The target was NdhS, subunit S of the NADH dehydrogenase of Thermosynechococcus.

Target sequence: MASDLIITILPGMTVKVTNPNDTYYQFQGIVQRVTDGKVAVLFEGGNWDKLVTFQASELEPVVSTPKKKAQAKK

Starting antibody Fv, with each chain numbered sequentially: VH: QVQLVQSGAEVKKPGASVKVSCKASGYTFTSSLIHWVRQAPGQGLEWMGYIVPVNGETNYHQNFKDRVTMTRDTSISTAYMELSRLRSDDTAVYYCARVDLETDRQFIMDPWGQGTTVTVSS VL: DIVMSQSPSSLSASVGDRVTITCKSSQSVTFKEFGTNSLAWYQQKPGKSPKLLIYWADKLESGVPDRFSGSGSGTDFTLTISSLQPEDFATYYCQQVLIGYTFGQGTKLEIK

A model of the two together, with the target as the first chain:
Amino acid sequence: MASDLIITILPGMTVKVTNPNDTYYQFQGIVQRVTDGKVAVLFEGGNWDKLVTFQASELEPVVSTPKKKAQAKK
Amino acid sequence: QVQLVQSGAEVKKPGASVKVSCKASGYTFTSSLIHWVRQAPGQGLEWMGYIVPVNGETNYHQNFKDRVTMTRDTSISTAYMELSRLRSDDTAVYYCARVDLETDRQFIMDPWGQGTTVTVSS
Amino acid sequence: DIVMSQSPSSLSASVGDRVTITCKSSQSVTFKEFGTNSLAWYQQKPGKSPKLLIYWADKLESGVPDRFSGSGSGTDFTLTISSLQPEDFATYYCQQVLIGYTFGQGTKLEIK
């Protein structure tokens, strides 16, 4: 019961795209918005910025985040 | 009440470093960002960067990345900003500000700390 | 960086006046997916830290008098004070929060 850990993705974090079927696979970007299970990520490269939205399950934090326990209380 | 309380005024010589603290209360420290913004006398607001308290990740404005270090101590809900190799044009009031991560306000700086005056003079 | 330009840099006005301050961004600060304008307005009195007035371009922060209002979208935004009060003499800043965090240079509002 005590090992229900959740990786939390928050605005401002650097994330990596982990969906191997995505065009941005393994690209890194900065989270700009988290709303309704969608995560908007800003990618910087060369002279342009790109803001692309993913499901949280398609991303992982680049900097290790302490995992939070899942809310399992009643 | 949500509150950010900063350390006191500092007087430094060129070439020294300064470390400003920002103690948070009234909310869960690791569920928000802490931003640092400075204001030179008679000038506007200049964004310096932020720290992500839950994991310590930082993002610095390009103008400061070679000289600024932002850290935090989650056990005492405190963020720190250290600026090294100080110059006279680093004389400013340094503010911390919370960015609330709740859905409808997750980008907005509120509240701000009271500010810390740093004076750099020979 | 997205550059934020405020106009005017300063102005003088009398109690009771309607005051308009503008803010222009170098590129759109509308977050297309959610339809929100990623812009805030702050008030700063001498010796004090900035205070949030308006978020999402037109949402009034709790406790801020309703004589303050915000409008605009894309690149052009406006802060309006409908009937200026003595306590409104301050410097006002816009800030975009779509890509990074950029402040306008400020507008100093002085008593005439």
């Amino acid at each position: 019961m005590a090992s229900d850990l959740i990786i939390t993705i928050l605005p401002g974090m650097t994330v990596k795209v982990t969906n191997p079927n995505d065009t941005y696979y393994q690209f890194q970007g900065i989270v700009q918005r988290v709303t309704d299970g969608k995560v908007a990520v800003l990618f910087e490269g060369g002279n342009w910025d790109k803001l692309v939205t993913f499901q949280a399950s398609e991303l992982e934090p680049v900097v290790s985040t302490p995992k939070k326990k899942a809310q399992a209380k009643k | 009440q949500v509150q950010l309380v900063q350390s006191g005024a500092e007087v430094k010589k060129p070439g020294a470093s300064v470390k400003v603290s920002c103690k948070a209360s009234g909310y869960t420290f690791t569920s928000s960002l802490i931003h640092w913004v400075r204001q030179a006398p008679g000038q506007g607001l200049e964004w310096m960067g932020y720290i992500v308290p839950v994991n310590g990740e930082t993002n610095y404005h390009q103008n400061f990345k070679d000289r600024v270090t932002m850290t935090r101590d989650t056990s005492i809900s405190t963020a720190y900003m250290e600026l090294s190799r100080l110059r006279s044009d680093d004389t400013a009031v340094y503010y911390c500000a919370r960015v609330d991560l709740e859905t409808d306000r997750q980008f907005i700086m509120d509240p701000w700390g009271q500010g810390t005056t740093v004076t750099v003079s020979s | 960086d997205i550059v934020m330009s405020q106009s005017p840099s300063s102005l003088s006005a009398s109690v009771g006046d309607r005051v308009t301050i503008t803010c222009k961004s170098s590129q759109s600060v509308t977050f297309k997916e959610f339809g929100t304008n990623s812009l805030a307005w702050y008030q700063q009195k001498p010796g004090k830290s900035p205070k949030l007035l308006i978020y999402w371009a037109d949402k009034l922060e709790s406790g801020v008098p309703d004589r303050f209002s915000g409008s605009g979208s894309g690149t052009d935004f406006t802060l309006t004070i409908s009937s200026l009060q003595p306590e409104d003499f301050a410097t006002y800043y816009c800030q975009q929060v779509l890509i990074g965090y950029t402040f306008g240079q400020g507008t100093k509002l002085e008593i005439k």

All structures and effects on binding described here were computed, not measured.

The first variant, heavy E57T, ranked far worse than the starting design. Heavy Glu57, in CDR-H2, had rested against target Met13, Thr14 and Val63 and hydrogen-bonded to both the backbone and the side chain of Thr14. Threonine is shorter, branched and uncharged, but the variant could not be placed reliably on the target, so which difference mattered remained unclear. The starting sequence stayed as the working design.

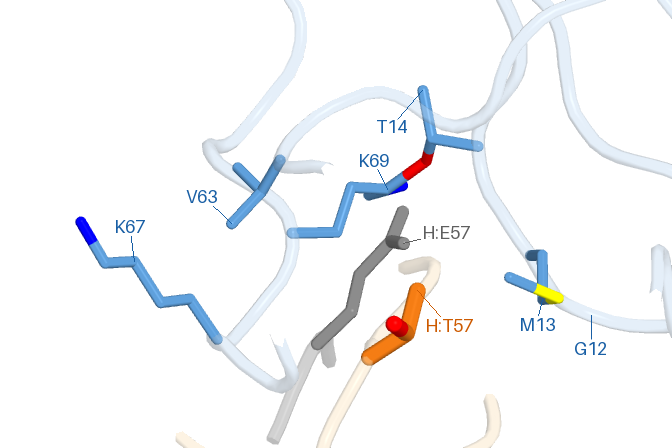
Heavy E57T, with the old side chain in gray, the new one in orange, and target residues including Met13, Thr14 and Val63 in blue. In every panel, a dashed line is a polar contact in that particular model; a bond that most other predictions lack is treated as absent in the text.

Heavy L101V left computed binding essentially unchanged. At this CDR-H3 position, valine lay against target Leu10 and Pro11 as leucine had, suggesting that either aliphatic side chain could cover this nonpolar stretch of loop. A contact between heavy Val54 and target Thr65 disappeared at no evident cost. Leucine was retained.

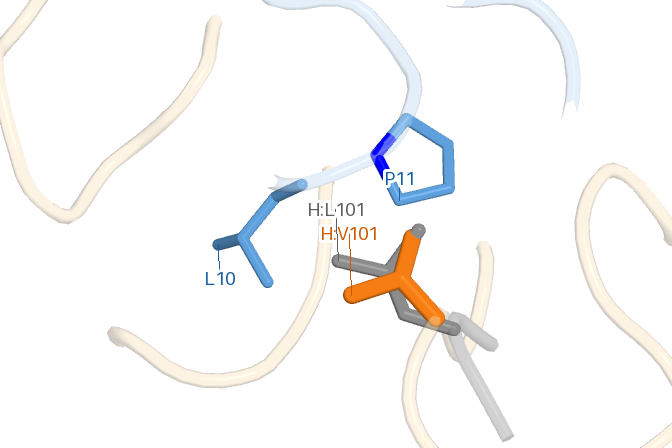
Heavy L101V beside target Leu10 and Pro11.

The double swap heavy E57Y + light F31L was strongly disfavored by the calculation. It put a bulky aromatic ring in place of the glutamate that bonded to target Thr14, and removed the CDR-L1 ring that had covered target Ala40 and Leu51. No dependable model of the complex emerged, and the loss could not be assigned to either swap. Neither was kept.

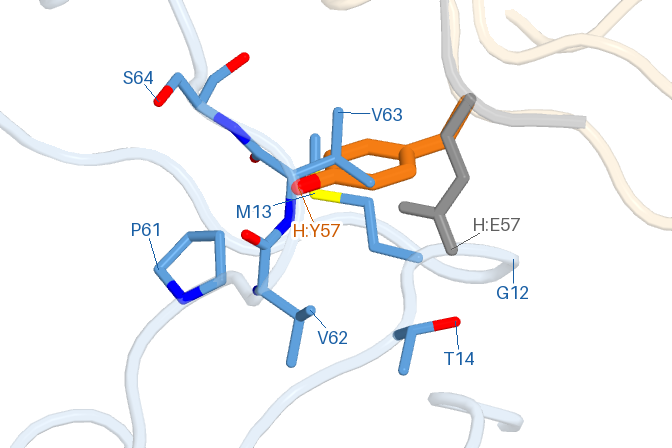
Heavy E57Y, laid onto the earlier design's pose, near target Met13, Thr14 and Val63.

With heavy Q106W, computed binding went down sharply. Heavy Gln106, in CDR-H3, had touched target Pro11 and formed a hydrogen bond to the backbone of target Val34. A large, rigid indole would probably struggle to reproduce the bond made by a slender amide, although the variant's placement was too uncertain to confirm this. Glutamine stayed.

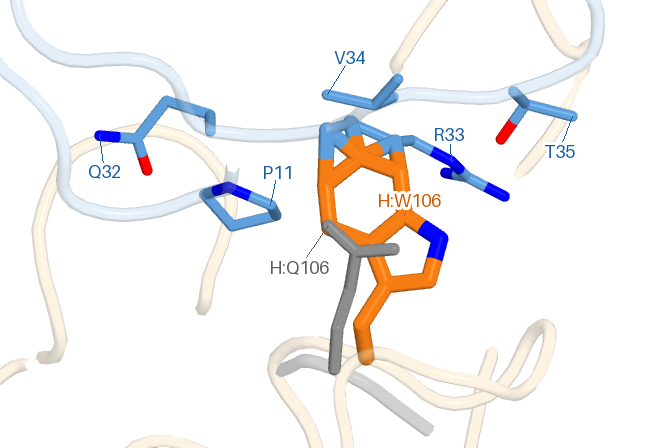
Heavy Q106W with target Pro11 and the segment from Gln32 to Thr35.

Light E33H was a much poorer predicted binder and was set aside. Light Glu33, in CDR-L1, had lain against target Thr53 and hydrogen-bonded to it. The histidine variant gave no trustworthy arrangement to inspect, but one plausible reading was that this site, close to the positive target Lys38, suited a carboxylate better than a largely neutral ring.

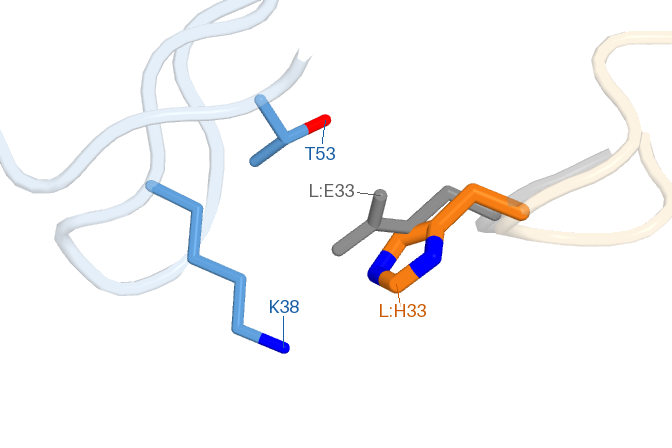
Light E33H, superimposed on the earlier design's pose, with target Lys38 and Thr53.

Heavy V52L was expected to enhance affinity greatly. This CDR-H2 residue contacted target Met13 both before and after the swap, while elsewhere heavy Asn55 lost its hydrogen bond to the backbone of target Val63. Leucine reaches farther than valine and may have fitted more snugly against the flexible, nonpolar methionine, though the contacts alone did not account for so large a gain. The variant became the working design.

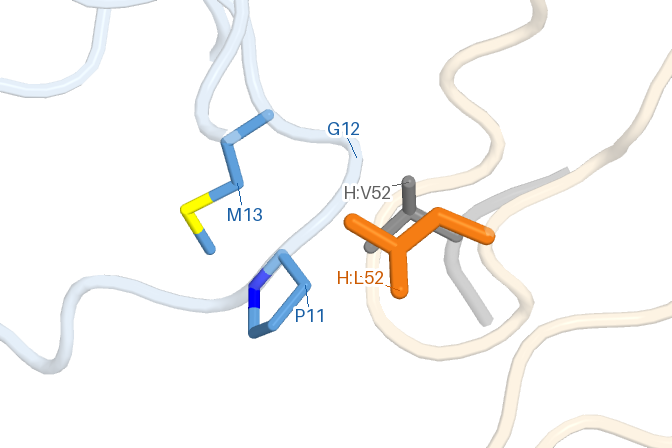
Heavy V52L next to target Pro11, Gly12 and Met13.

On this background, light E33D ranked about level with the working design. Aspartate preserved the contact and hydrogen bond with target Thr53, and its backbone formed a further hydrogen bond to target Lys38. Set beside the histidine result, this suggested that an acidic group mattered more here than the length of its side chain. The swap was not adopted.

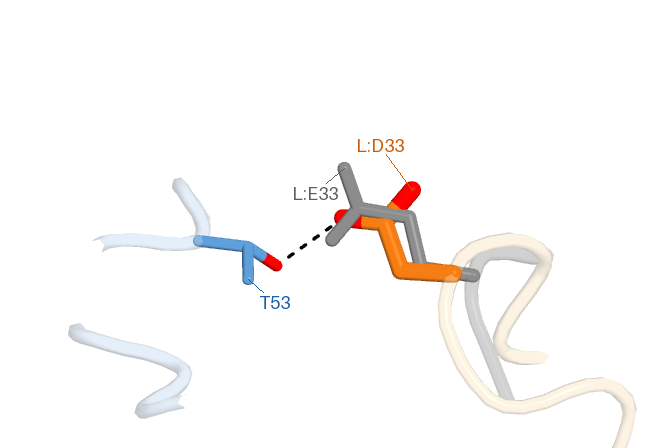
Light E33D alongside target Thr53.

The calculation favored light S38E. Light Ser38, in CDR-L1, had only grazed target Arg33 in the working design, whereas glutamate formed a salt bridge with it. That arginine gave up a contact with light Phe34 and a hydrogen bond with light Thr36, and heavy Tyr50 lost its hydrogen bond to the backbone of target Gly12. Pairing the positive charge with a carboxylate apparently outweighed these losses, and light Glu38 was carried forward with heavy Leu52.

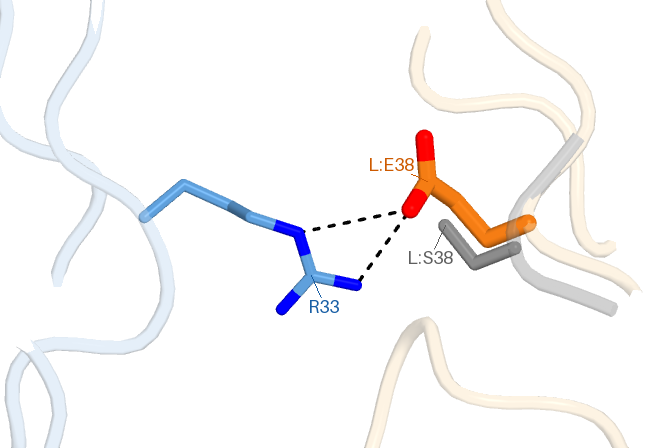
Light S38E with target Arg33.

Heavy E57D + light V97S ranked worse and was dropped. The shorter acid at heavy position 57 still bonded to the backbone of target Thr14, but lost the bond to its side chain and the contacts with target Met13 and Val63. In CDR-L3, the backbone hydrogen bond of light residue 97 moved from target Arg33 to Gln32, while heavy Asn59 gained a contact with target Ile30. Either swap, or both, could have caused the decline.

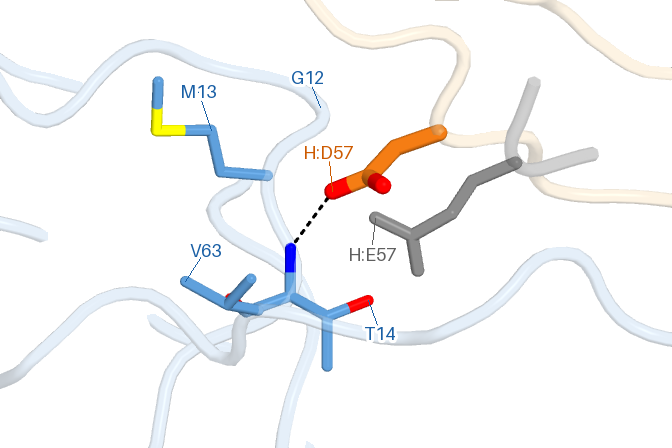
Heavy E57D among target Gly12, Met13, Thr14 and Val63.

Light E33D, tried again with light Glu38 now present, made no appreciable difference to computed binding. In this working design, light Glu33 formed a salt bridge with target Lys38 and leaned on target Thr53. Aspartate lost the bridge but remained against the threonine and hydrogen-bonded to it. One polar interaction seemed to compensate for the other, and glutamate remained in place.

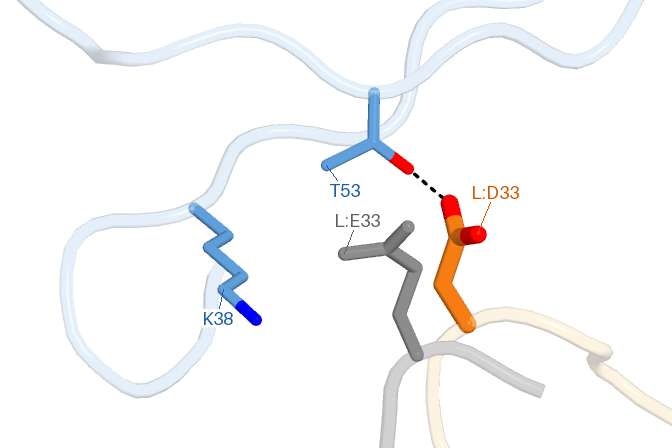
Light E33D with target Lys38 and Thr53.

Heavy V54W was expected to reduce affinity. Valine at this CDR-H2 position had touched only target Thr65, whereas tryptophan also reached target Leu10, Met13 and Pro66, and heavy Tyr50 regained its hydrogen bond to the backbone of target Gly12. These added contacts did not explain the decline, which showed that a wider footprint need not rank better. Valine was kept.

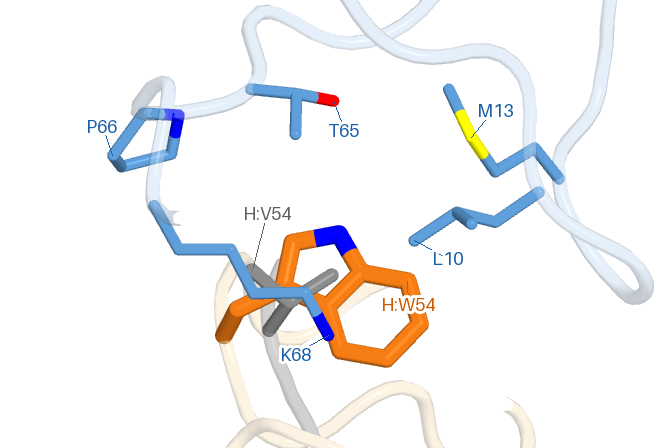
Heavy V54W with target Leu10, Met13, Thr65 and Pro66.

Computed binding went up with heavy F107N + light G100R. Light Gly100, in CDR-L3, had scarcely reached target Gln32, but arginine formed salt bridges with target Glu44 and Asp49. In CDR-H3, heavy Phe107 had lain against target Arg33, which asparagine only brushed, and that target residue exchanged a contact with light Phe31 for one with light Phe34. The new charge pairing was a plausible source of the gain, but neither swap was tested alone. Both entered the working design.

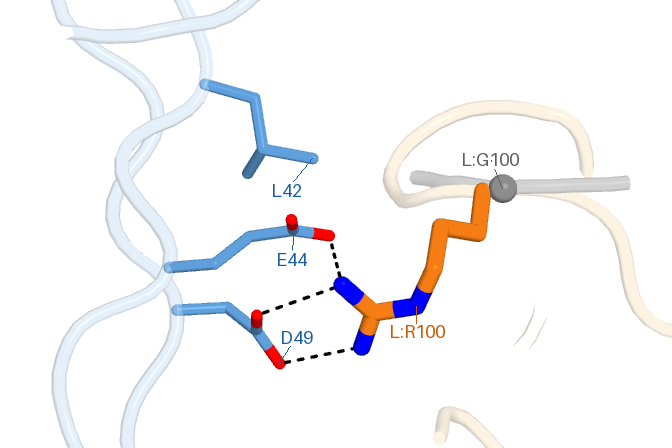
Light G100R near target Leu42, Glu44 and Asp49.

Light E38R ranked far worse. The salt bridge to target Arg33 gave way to two positive side chains in contact, and the antibody shifted on the target. Light Ile99 lost touch with target Asp49, light Phe31 met target Arg33, and heavy Asn107 bonded to the backbone of target Gln32. Repulsion was the likely cause, consistent with the earlier advantage of glutamate over neutral serine. Light Glu38 was retained.

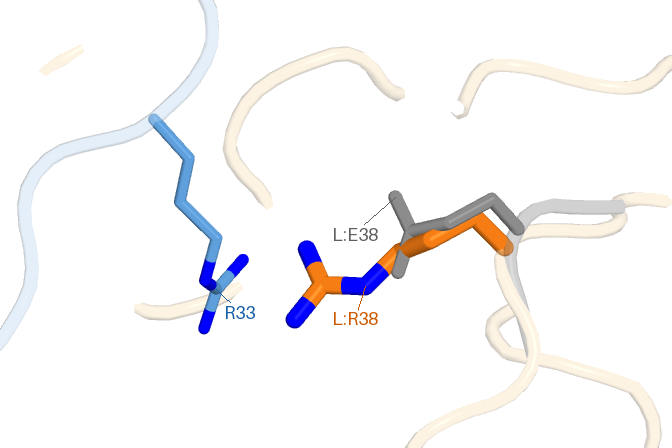
Light E38R beside target Arg33.

Heavy Y50W gave a poorer predicted binder and was not carried forward. Tyrosine in this CDR-H2 position had rested on target Gly12. Tryptophan kept that contact and extended to target Ile30, while light Phe34 picked up target Lys38. The larger ring may have fitted less comfortably against the exposed backbone of the glycine, but the contacts themselves revealed no penalty.

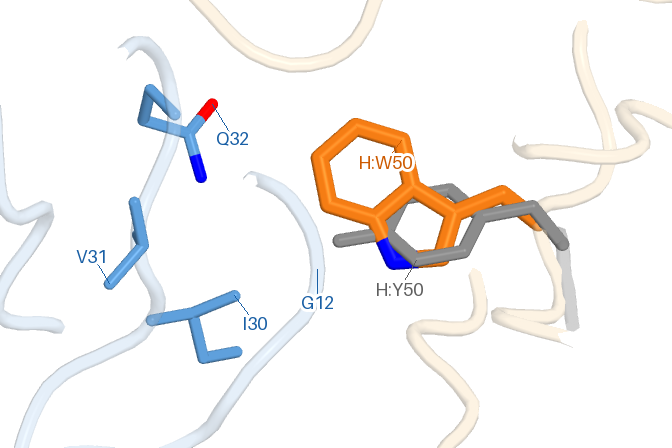
Heavy Y50W with target Gly12, Ile30, Val31 and Gln32.

Heavy E57A was neither favored nor disfavored to any clear degree. Alanine gave up both hydrogen bonds to target Thr14 and the contacts with target Met13 and Val63, and merely skimmed target Gly12. New contacts from light Phe34 and the backbone of light Glu33 to target Lys38 may have compensated. Glutamate was kept, but its bonds appeared dispensable in this design, so the earlier losses involving this position may have reflected side-chain shape, accompanying swaps or a less tolerant background.

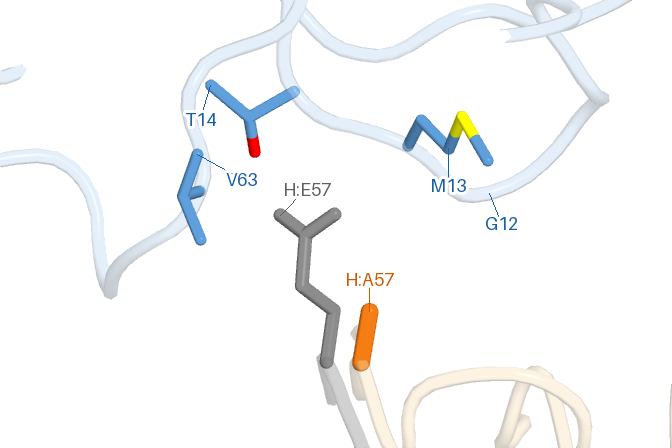
Heavy E57A near target Gly12, Met13, Thr14 and Val63.

Computed binding held steady with light F31L. Phenylalanine had covered target Ala40 and Leu51, while leucine met target Leu51 and Arg33. Heavy Tyr50 recovered its bond to the backbone of target Gly12, and light Glu33 and Phe34 added contacts with target Lys38. A nonpolar side chain thus seemed sufficient, which cast suspicion on heavy E57Y in the earlier double swap, although the background had since changed. Phenylalanine stayed.

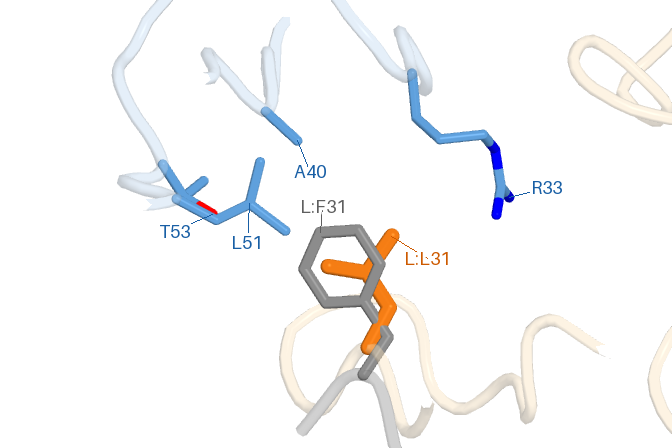
Light F31L among target Arg33, Ala40, Leu51 and Thr53.

Heavy L52K was expected to reduce affinity severely and was rejected. Leucine had sat against target Gly12 and Met13, whereas lysine made only glancing contact with these and target Pro11. Nearby, heavy Glu57 lost its hold on target Met13, Val63 and the Thr14 backbone. New contacts of light Phe34 with target Lys38 and light Ile99 with target Leu51 did not make up the difference. A charged side chain probably suited the methionine surface poorly and unsettled the neighboring part of CDR-H2.

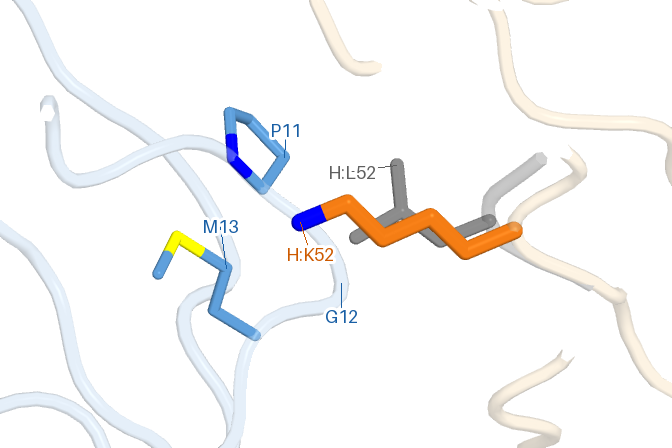
Heavy L52K beside target Pro11, Gly12 and Met13.

The best design overall carried heavy V52L + heavy F107N + light S38E + light G100R. It was a far better predicted binder than the starting antibody, and its interface was modelled with confidence.

Final sequence: VH: QVQLVQSGAEVKKPGASVKVSCKASGYTFTSSLIHWVRQAPGQGLEWMGYILPVNGETNYHQNFKDRVTMTRDTSISTAYMELSRLRSDDTAVYYCARVDLETDRQNIMDPWGQGTTVTVSS VL: DIVMSQSPSSLSASVGDRVTITCKSSQSVTFKEFGTNELAWYQQKPGKSPKLLIYWADKLESGVPDRFSGSGSGTDFTLTISSLQPEDFATYYCQQVLIRYTFGQGTKLEIK

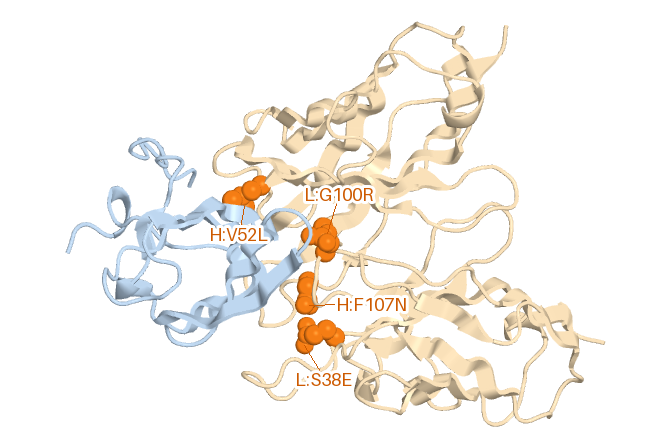
The whole final complex, with the target in pale blue, the antibody in pale orange and the side chains that differ from the start as orange spheres.

Taken together, the predictions favored a heavy chain that fitted the largely nonpolar target segment from Leu10 to Met13 and a light chain that complemented the charges on the target's strands. Heavy position 52 did best with leucine against target Met13, and light position 38 with glutamate opposite target Arg33. Arginine at light position 100 paired with target Glu44 and Asp49, though its benefit was seen only together with heavy Asn107. Either acid served at light position 33, near target Lys38 and Thr53, and glutamine was preferred at heavy position 106, where it bonded to the backbone of target Val34. Heavy position 101 and light position 31 tolerated smaller nonpolar side chains, and heavy position 57 accepted alanine in the improved design.

The calculation disfavored a positive charge facing target Arg33 or Met13, histidine at light position 33, and threonine at heavy position 57 in the starting design. It also disfavored tryptophan at heavy positions 50, 54 and 106, even where the ring added contacts. On this surface, predicted binding benefited more from matched charges and moderately sized nonpolar side chains than from added bulk.